Antibody Fv variants against an IS200/IS605 family transposase

Target, a bacterial IS200/IS605 family transposase (residues unprefixed): MGKHYRKSSHSVFSIEVHIVWITKYRYKVLKGDVAIRTRDMIRRICTEENAEILSGVVSDDHVHILVSIDPSTSISKLVQYLKGKSSRKLQQDFPHLKKRYWGQHLWARGYFAVSTGNVSSKMIEEYIAHHFEEEDQGGDLFRIE

Starting Fv (heavy chain H:, light chain L:, each numbered sequentially): VH: QVQLQESGPGLVKPSETLSLTCTVSGFSVSYYFWHWVRQAPGKGLEWLGVIGTSGRTRYNTPFTSRLTISVDTSKNQFSLKLSSVTAADTAVYYCARNDPDSFDHWGQGTLVTVSS VL: EIVLTQSPDFQSVTPKEKVTITCRASQGVINLAHWYQQKPDQSPKLLIKHASTLESGIPSRFSGSGSGTDFTLTINSLEAEDAATYYCQQTYTSLSTFGQGTKLEIK

The predicted pose of the binder on its target:
């Protein structure tokens, strides 16, 4: 009832979202065949989840994609599938990754996501440069206000 | 291994519709984004638009009212229609594939001349 | 729309010399910028993807650098076959754009 009235605004649109996530410990493991397989898996998973990859890169230690999604799509669920399925399959296909991560998570916890409507490329660059999770924040970096 | 080949009339009359087809071999058209790019004689590359895996299209702003890109999965082809052409639409037309964003495969290009 | 401005538009160069071509974006594109070579009467050919990654089969004399708004294509020892027009491209937004091109000729 109320949802139908809100739909009478009659905007059916997709949103474009930059999504970035990094390898656990920032290991530079996404090289050669691993990078190729990672790209293929991300494309396949996005297709299965009705997300269209518009642009992206698999770098040595992170993934950056620009995706077009329906506003009803859960970004967190899409990322959960991207990270979970790729972590399992890549470690299955590349035994040296399984050994290096002890069969644990390939990816660090968390991700960065912003819509293109208000995104500054500097925000994305900052996340890539200073990527930290609570459990992965070792070393000497700390916030300065 | 992946190959793209443009086909269609090389001559189109003004005010008519330019229609081109890109035949894809070596891979399924359903799995990638497919682009049209053109190049007027002596000029640079101009991106026209794209059709994605869902069939959704995006068109360069000047072409939004005249351009239609479509896909035929049964023939493993995608197509371009540009309506109401003028001499300014004379160009070499390329089809291209991205993976996932750089254009790693291009067709050979086909010259289309718009002339009475 | 993200405008890419290349410099120079044209350059006449001597074989074996180092050549640098620049591309400036009107807004930041991270590393989602790419370089293409187009020889006369040929299709464009991908040289460099994501600012600095050399495409398979491209000679190592080609390299790319940059991030954000400023990108550079370098040819470290120019060969006669490198006479071509070079284009940068951004794919940071869904409306991709190309630079205007840089034509290199051999002296």
């Amino acid at each position: 009832m109320g949802k139908h009235y809100r739909k009478s605004s009659h905007s059916v649109f997709s949103i474009e979202v930059h999504i970035v996530w990094i390898t656990k410990y920032r290991y530079k493991v996404l090289k050669g065949d691993v990078a190729i397989r990672t790209r293929d898996m991300i494309r396949r998973i996005c297709t299965e989840e009705n997300a269209e990859i518009l642009s992206g890169v698999v770098s040595d230690d992170h993934v950056h994609i620009l995706v077009s999604i329906d506003p009803s799509t859960s970004i967190s669920k899409l990322v959960q599938y991207l990270k979970g399925k790729s972590s399992r399959k890549l470690q299955q296909d590349f035994p040296h990754l399984k050994k290096r991560y002890w069969g644990q998570h390939l990816w660090a916890r968390g991700y960065f996501a912003v819509s293109t409507g208000n995104v500054s490329s500097k925000m994305i660059e900052e996340y890539i440069a200073h990527h930290f999770e609570e459990e992965d924040q070792g070393g000497d970096l700390f916030r300065i206000e | 291994q992946v190959q793209l080949q443009e086909s269609g009339p090389g001559l189109v009359k003004p005010s008519e519709t330019l229609s081109l087809t890109c035949t894809v071999s070596g891979f399924s058209v359903s799995y990638y984004f497919w682009h049209w790019v053109r190049q007027a004689p002596g000029k640079g590359l101009e991106w026209l638009g794209v059709i994605g895996t869902s069939g959704r299209t995006r068109y360069n702003t000047p072409f939004t009212s005249r351009l239609t890109i479509s896909v035929d999965t049964s023939k493993n082809q995608f197509s371009l229609k540009l309506s109401s052409v003028t001499a300014a639409d004379t160009a070499v037309y390329y089809c291209a594939r991205n993976d996932p964003d750089s254009f790693d495969h291009w067709g050979q290009g086909t010259l289309v001349t718009v002339s009475s | 729309e993200i405008v890419l401005t290349q410099s120079p538009d044209f350059q006449s160069v001597t074989p074996k010399e180092k050549v640098t071509i620049t591309c400036r974006a009107s807004q930041g594109v991270i590393n989602l910028a790419h370089w293409y070579q187009q020889k006369p009467d040929q299709s464009p050919k991908l040289l460099i993807k994501h600012a600095s990654t050399l495409e398979s089969g491209i000679p190592s004399r080609f390299s790319g650098s940059g991030s954000g708004t400023d990108f550079t294509l370098t040819i470290n020892s120019l060969e006669a076959e490198d006479a071509a027009t070079y284009y940068c491209q951004q794919t940071y937004t869904s409306l991709s754009t190309f630079g205007q091109g840089t034509k290199l000729e051999i002296k």

All structures and binding effects here are computational predictions, not measurements.

1. Against the starting design, the H:Y32D variant is predicted to lose on affinity. H:Tyr32 in CDR-H1 rests against the target's helical Arg43. Aspartate could in principle pair with that charge, but it cannot be placed reliably, so the cause is unclear.

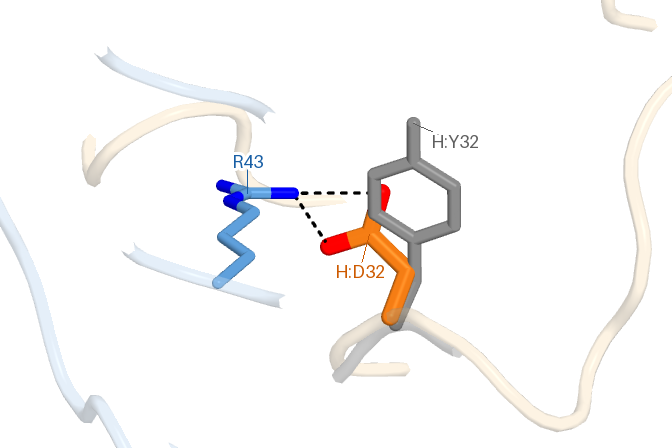
H:Y32D beside Arg43, with the old side chain gray, the new one orange and target residues blue. Throughout, dashed lines are the polar contacts of just the one model drawn; the text follows the consensus of the predictions, so the two can differ.

2. Modelling L:G28Q + L:L32N suggests much poorer binding to the target. In CDR-L1, L:Gly28 grazes Ser121, while L:Leu32 covers the strand residues Gly56 and Val57. The new geometry is uncertain, but a polar amide plausibly suits that patch less than leucine.

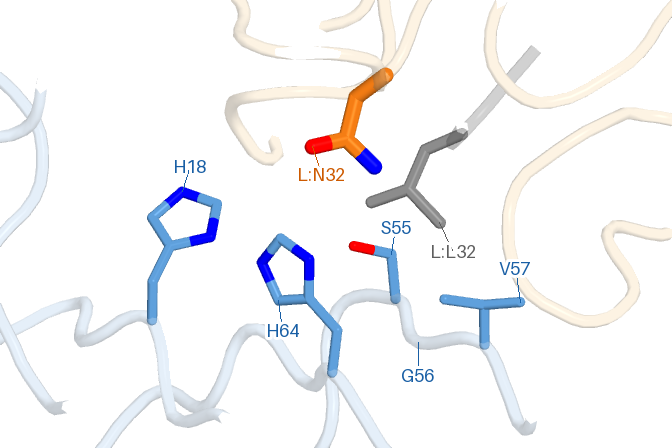
L:L32N with His18, Ser55, Gly56, Val57 and His64.

3. If we introduce L:G28D + L:N31V + L:T93V, we expect much looser binding. The original CDR-L1 and CDR-L3 residues only skim the target: L:Gly28 at Ser121, L:Asn31 at Val57 and Ser59, and L:Thr93 at Leu66. With no dependable new structure, these light contacts leave the loss unexplained.

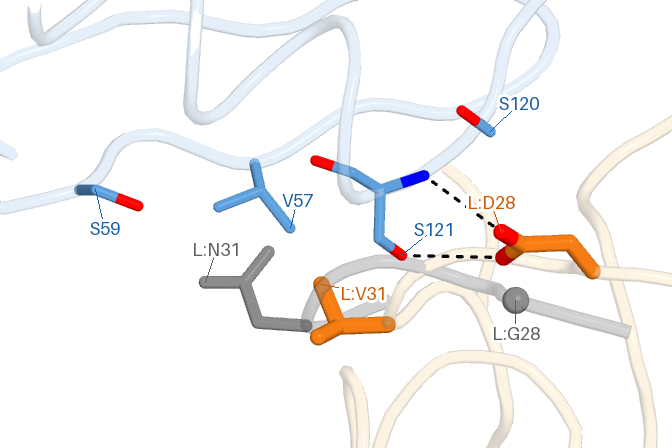
L:G28D and L:N31V with Val57, Ser59, Ser120 and Ser121.

4. L:Y92W on the target: a predicted impairment. L:Tyr92 in CDR-L3 lies against His18 and Ser121. Tryptophan is also aromatic but may be too bulky here; its position is unresolved.

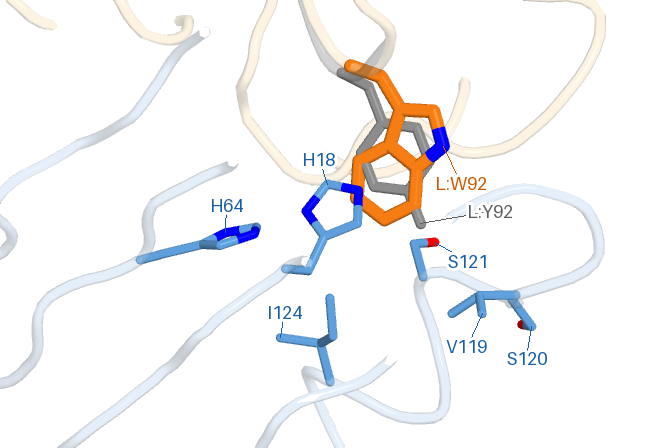
L:Y92W among His18, His64, Ser121 and Ile124.

5. Against the best design so far, still the start, H:S54H loses on predicted affinity. H:Ser54 in CDR-H2 sits against Glu52, hydrogen bonding through both backbone and side chain. Histidine has no trustworthy placement, and its ring may crowd this close approach.

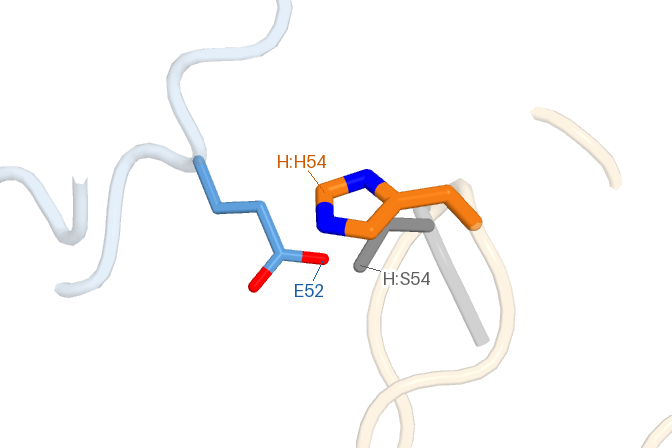
H:S54H near Glu52, with the variant laid onto the earlier design's pose.

6. Modelling H:Y32Q + H:G52L + H:T53H suggests much better binding. In CDR-H2, H:Gly52 and H:Thr53 scarcely reach Glu52. Now H:Leu52 packs against Glu52 and Leu54, and H:His53 touches and hydrogen bonds to Glu52. This fuller coverage of the strand probably outweighs the reduced packing of H:Gln32 on Arg43 and H:Ser54 on Glu52, though no change is isolated. All three carry forward.

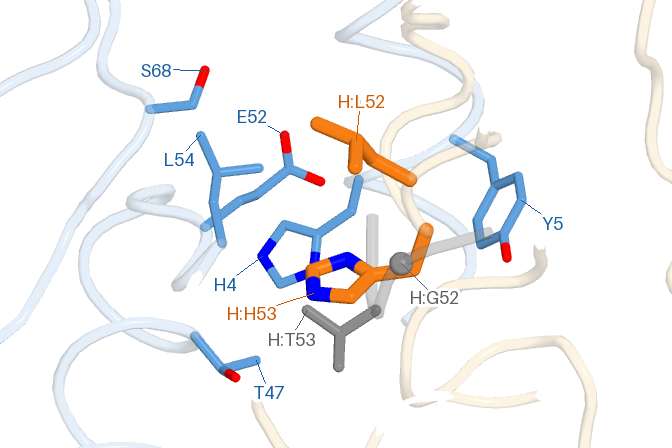
H:T53H and H:G52L with Thr47, Glu52, Leu54 and Ser68.

7. If we introduce H:H53L + H:P100N, we expect looser binding. H:Leu53 trades the histidine's Glu52 contacts for packing on Arg43. In CDR-H3, H:Pro100 only brushes Ile53 through Gly56, whereas H:Asn100 meets Val57 and bonds to the Val58 backbone. The Fv shifts, gaining polar contacts with Arg39 and Arg43 but losing others at Glu52 and Asp70, apparently a poor exchange.

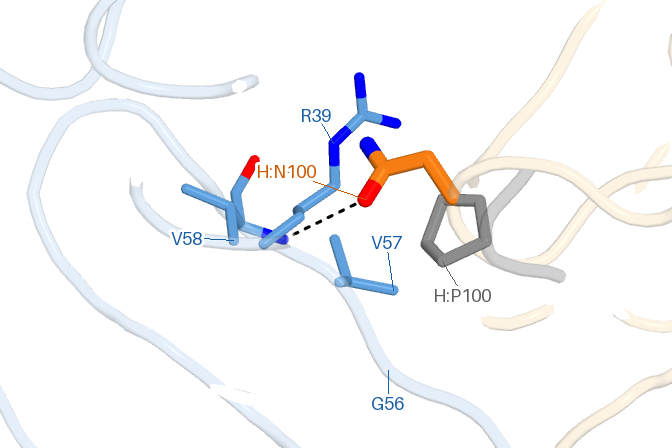
H:P100N with Arg39, Gly56, Val57 and Val58, the old binder laid onto the new pose.

8. H:D101F on the target: a predicted improvement. H:Asp101 in CDR-H3 touches and hydrogen bonds to Ser55. H:Phe101 instead nestles between helix residues Arg39 and Arg43 and strand residues Gly56, Val57, Val58 and Ile65, while H:Asn98 gains a bond to the Leu54 backbone. Burying the ring likely more than repays the Ser55 hydrogen bonds lost here and at L:Thr91. The change is kept.

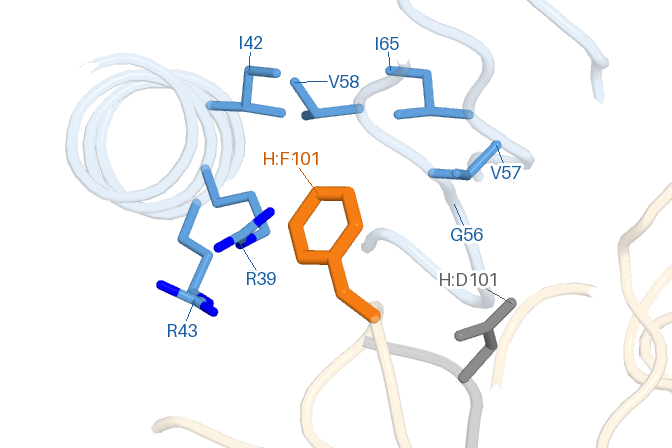
H:D101F among Arg39, Ile42, Arg43, Val57 and Ile65, the old binder laid onto the new pose.

9. Against the best design so far, H:L52Y + L:T93L + L:S94R loses on computed affinity. H:Tyr52 keeps the leucine's partners, L:Leu93 exchanges a faint Leu66 contact for packing on Thr116, and L:Arg94 turns a hydrogen bond with Glu16 into a salt bridge. However, H:His53 and H:Ser54 lose their backbone bonds to Glu52, so a disturbed CDR-H2 may outweigh the CDR-L3 gains.

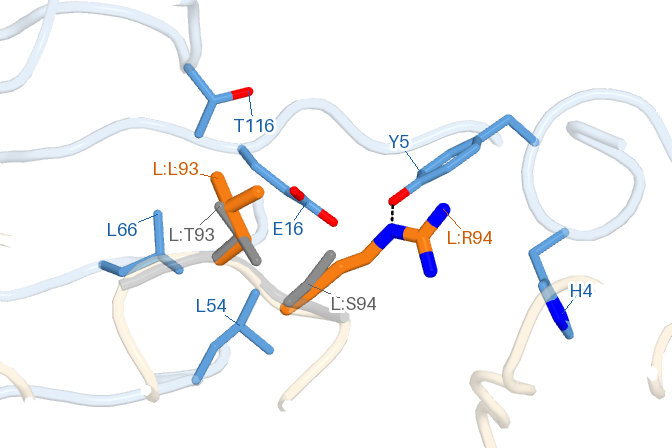
L:S94R and L:T93L with Glu16, Leu54, Leu66 and Thr116.

10. Modelling H:S54A suggests essentially unchanged binding. Alanine gives up the hydroxyl's bond to Glu52 but retains the backbone one, although H:His53 loses its own backbone bond there. Given candidate 5, small size seems to matter more than the hydroxyl. Serine stays.

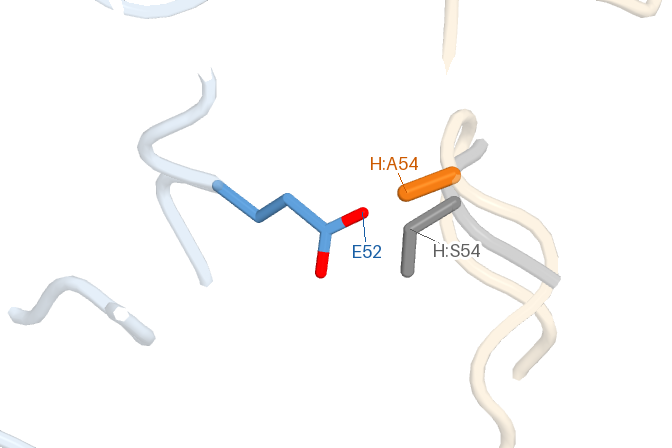
H:S54A beside Glu52.

11. If we introduce H:F33N + H:H53T, we expect tighter binding. H:Phe33 in CDR-H1 lies across Glu52, Ile53 and Leu54; H:Asn33 instead hydrogen bonds to the Ile53 backbone, a natural partner for an amide. The restored H:Thr53 largely releases Glu52, so histidine is evidently dispensable here. Bonds to the Leu54 and Gly56 backbones disappear, but H:Asp99 and H:Pro100 gain contacts with Arg43, and L:Tyr92 with His64, perhaps reflecting better overall seating. Both changes are kept.

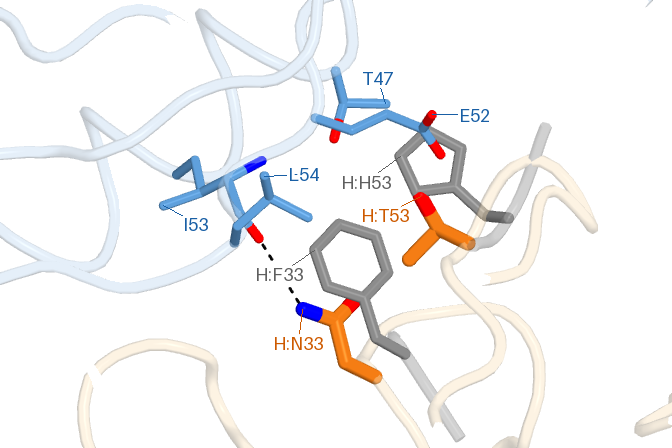
H:F33N and H:H53T with Thr47, Glu52, Ile53 and Leu54.

12. L:Y92R on the target: a large predicted impairment. L:Tyr92 packs against His18, His64 and Ser121 and bonds to the Ser121 backbone. Arginine keeps the backbone bond to His18 and reaches the Val119 backbone, but supplies none of that packing. H:Asp99 and H:Phe101 also lose contacts with Arg43, suggesting that the ring steadies the wider interface.

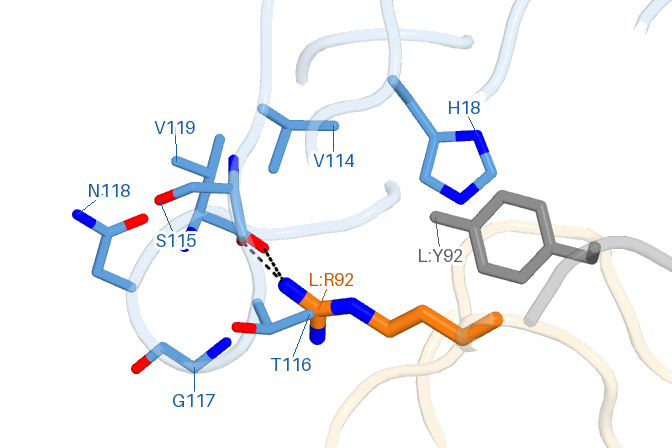
L:Y92R with His18, Thr116, Gly117 and Val119.

13. Against the best design so far, H:R58S + L:Y92S loses heavily on predicted affinity. H:Arg58 in CDR-H2 forms a salt bridge with Glu16 and hydrogen bonds to Ser14 and Ser68; serine makes no lasting contact. L:Ser92 retains only the backbone bond to His18, and the Fv shifts. Both side chains are probably too short, though their effects cannot be separated.

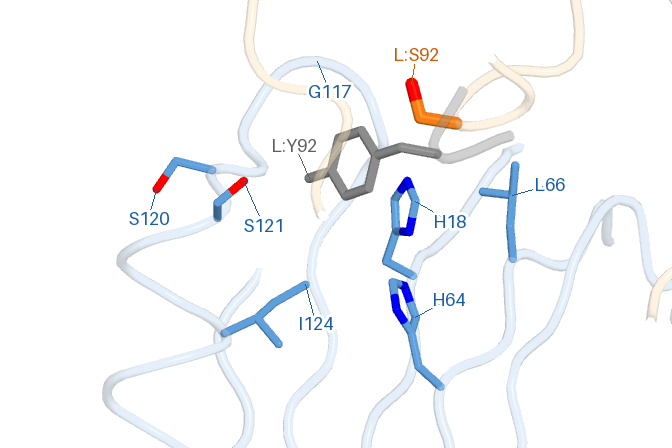
L:Y92S with His18, His64, Ser121 and Ile124.

14. Modelling H:N33Y + H:P100Y + L:N31S suggests much poorer binding. H:Tyr33 keeps the Ile53 bond and adds packing from Glu52 to Leu54. H:Tyr100 keeps the proline's Arg43 and Ile53 contacts and adds a backbone bond to Gly56, while L:Ser31 remains peripheral near Val57. H:Phe101 loses touch with Ile42, but the contacts do not account for so large a drop.

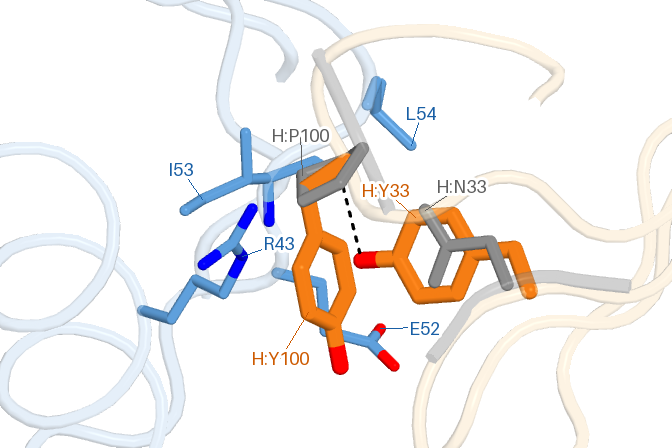
H:P100Y and H:N33Y with Arg43, Glu52, Ile53 and Leu54.

15. If we introduce L:H50K, we expect much looser binding. L:His50 in CDR-L2 bonds to the Gly56 backbone and leans on Val57; lysine merely grazes Val57. The Fv shifts, losing salt bridges to Asp70 and Arg43 and the H:Phe101 contact with Arg43. A flexible, charged chain seems unable to replace a compact ring that both bonds and packs.

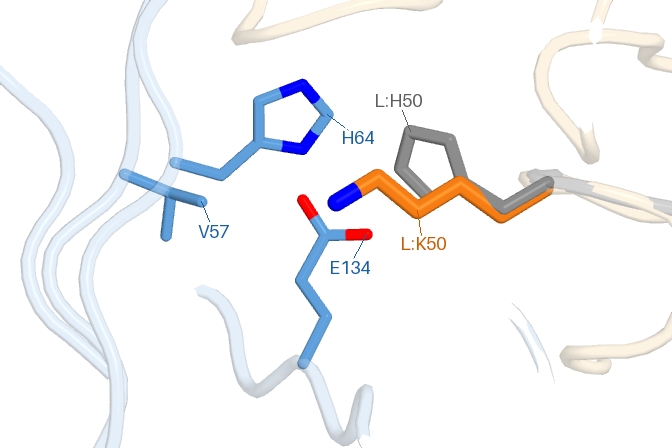
L:H50K with Val57, His64 and Glu134, the old binder laid onto the new pose.

The best design overall is candidate 11, which carries H:Y32Q + H:F33N + H:G52L + H:D101F and is predicted to bind far better than the start.

Its sequence: VH: QVQLQESGPGLVKPSETLSLTCTVSGFSVSYQNWHWVRQAPGKGLEWLGVILTSGRTRYNTPFTSRLTISVDTSKNQFSLKLSSVTAADTAVYYCARNDPFSFDHWGQGTLVTVSS VL: EIVLTQSPDFQSVTPKEKVTITCRASQGVINLAHWYQQKPDQSPKLLIKHASTLESGIPSRFSGSGSGTDFTLTINSLEAEDAATYYCQQTYTSLSTFGQGTKLEIK

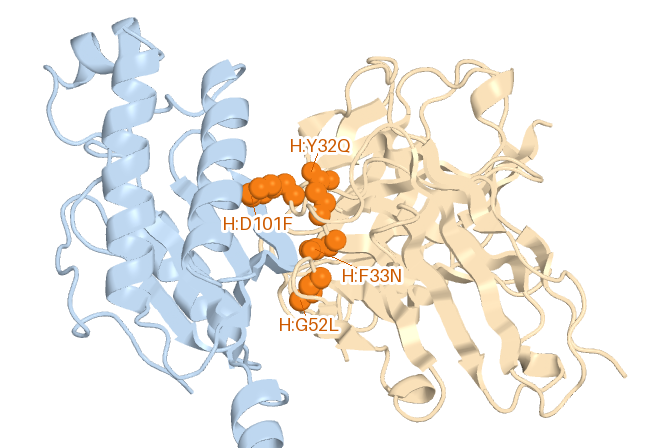
The final complex, with the target pale blue, the binder pale orange and side chains that differ from the start as orange spheres.

The predictions favor a binder that covers the target strand from Glu52 to Val57 and grips the surfaces beside it. Single changes give the clearest support to three rings: hydrophobic H:Phe101 between that strand and the Arg39 to Arg43 helix, hydrogen-bonding L:His50 at Gly56 and Val57, and L:Tyr92 against His18, His64 and Ser121.

Combined changes and modelled contacts more tentatively favor aliphatic packing from H:Leu52 and L:Leu32 on the strand, L:Ile30 near Ile124, and H:Pro100 against Arg43 and Ile53, along with an amide at H:Asn33 for the Ile53 backbone. Complementary charges complete the site: H:Arg58 with Glu16, H:Arg56 with Glu52 and Asp70, and H:Asp99 with Arg43. The H:Ser54 position appears to want a small side chain that lets its backbone reach Glu52.

The predictions argue against tryptophan or arginine in place of L:Tyr92, lysine for L:His50, histidine for H:Ser54 and aspartate for H:Tyr32. They also discourage judging a change by the contacts it adds, since several candidates gain local contacts yet fare worse overall.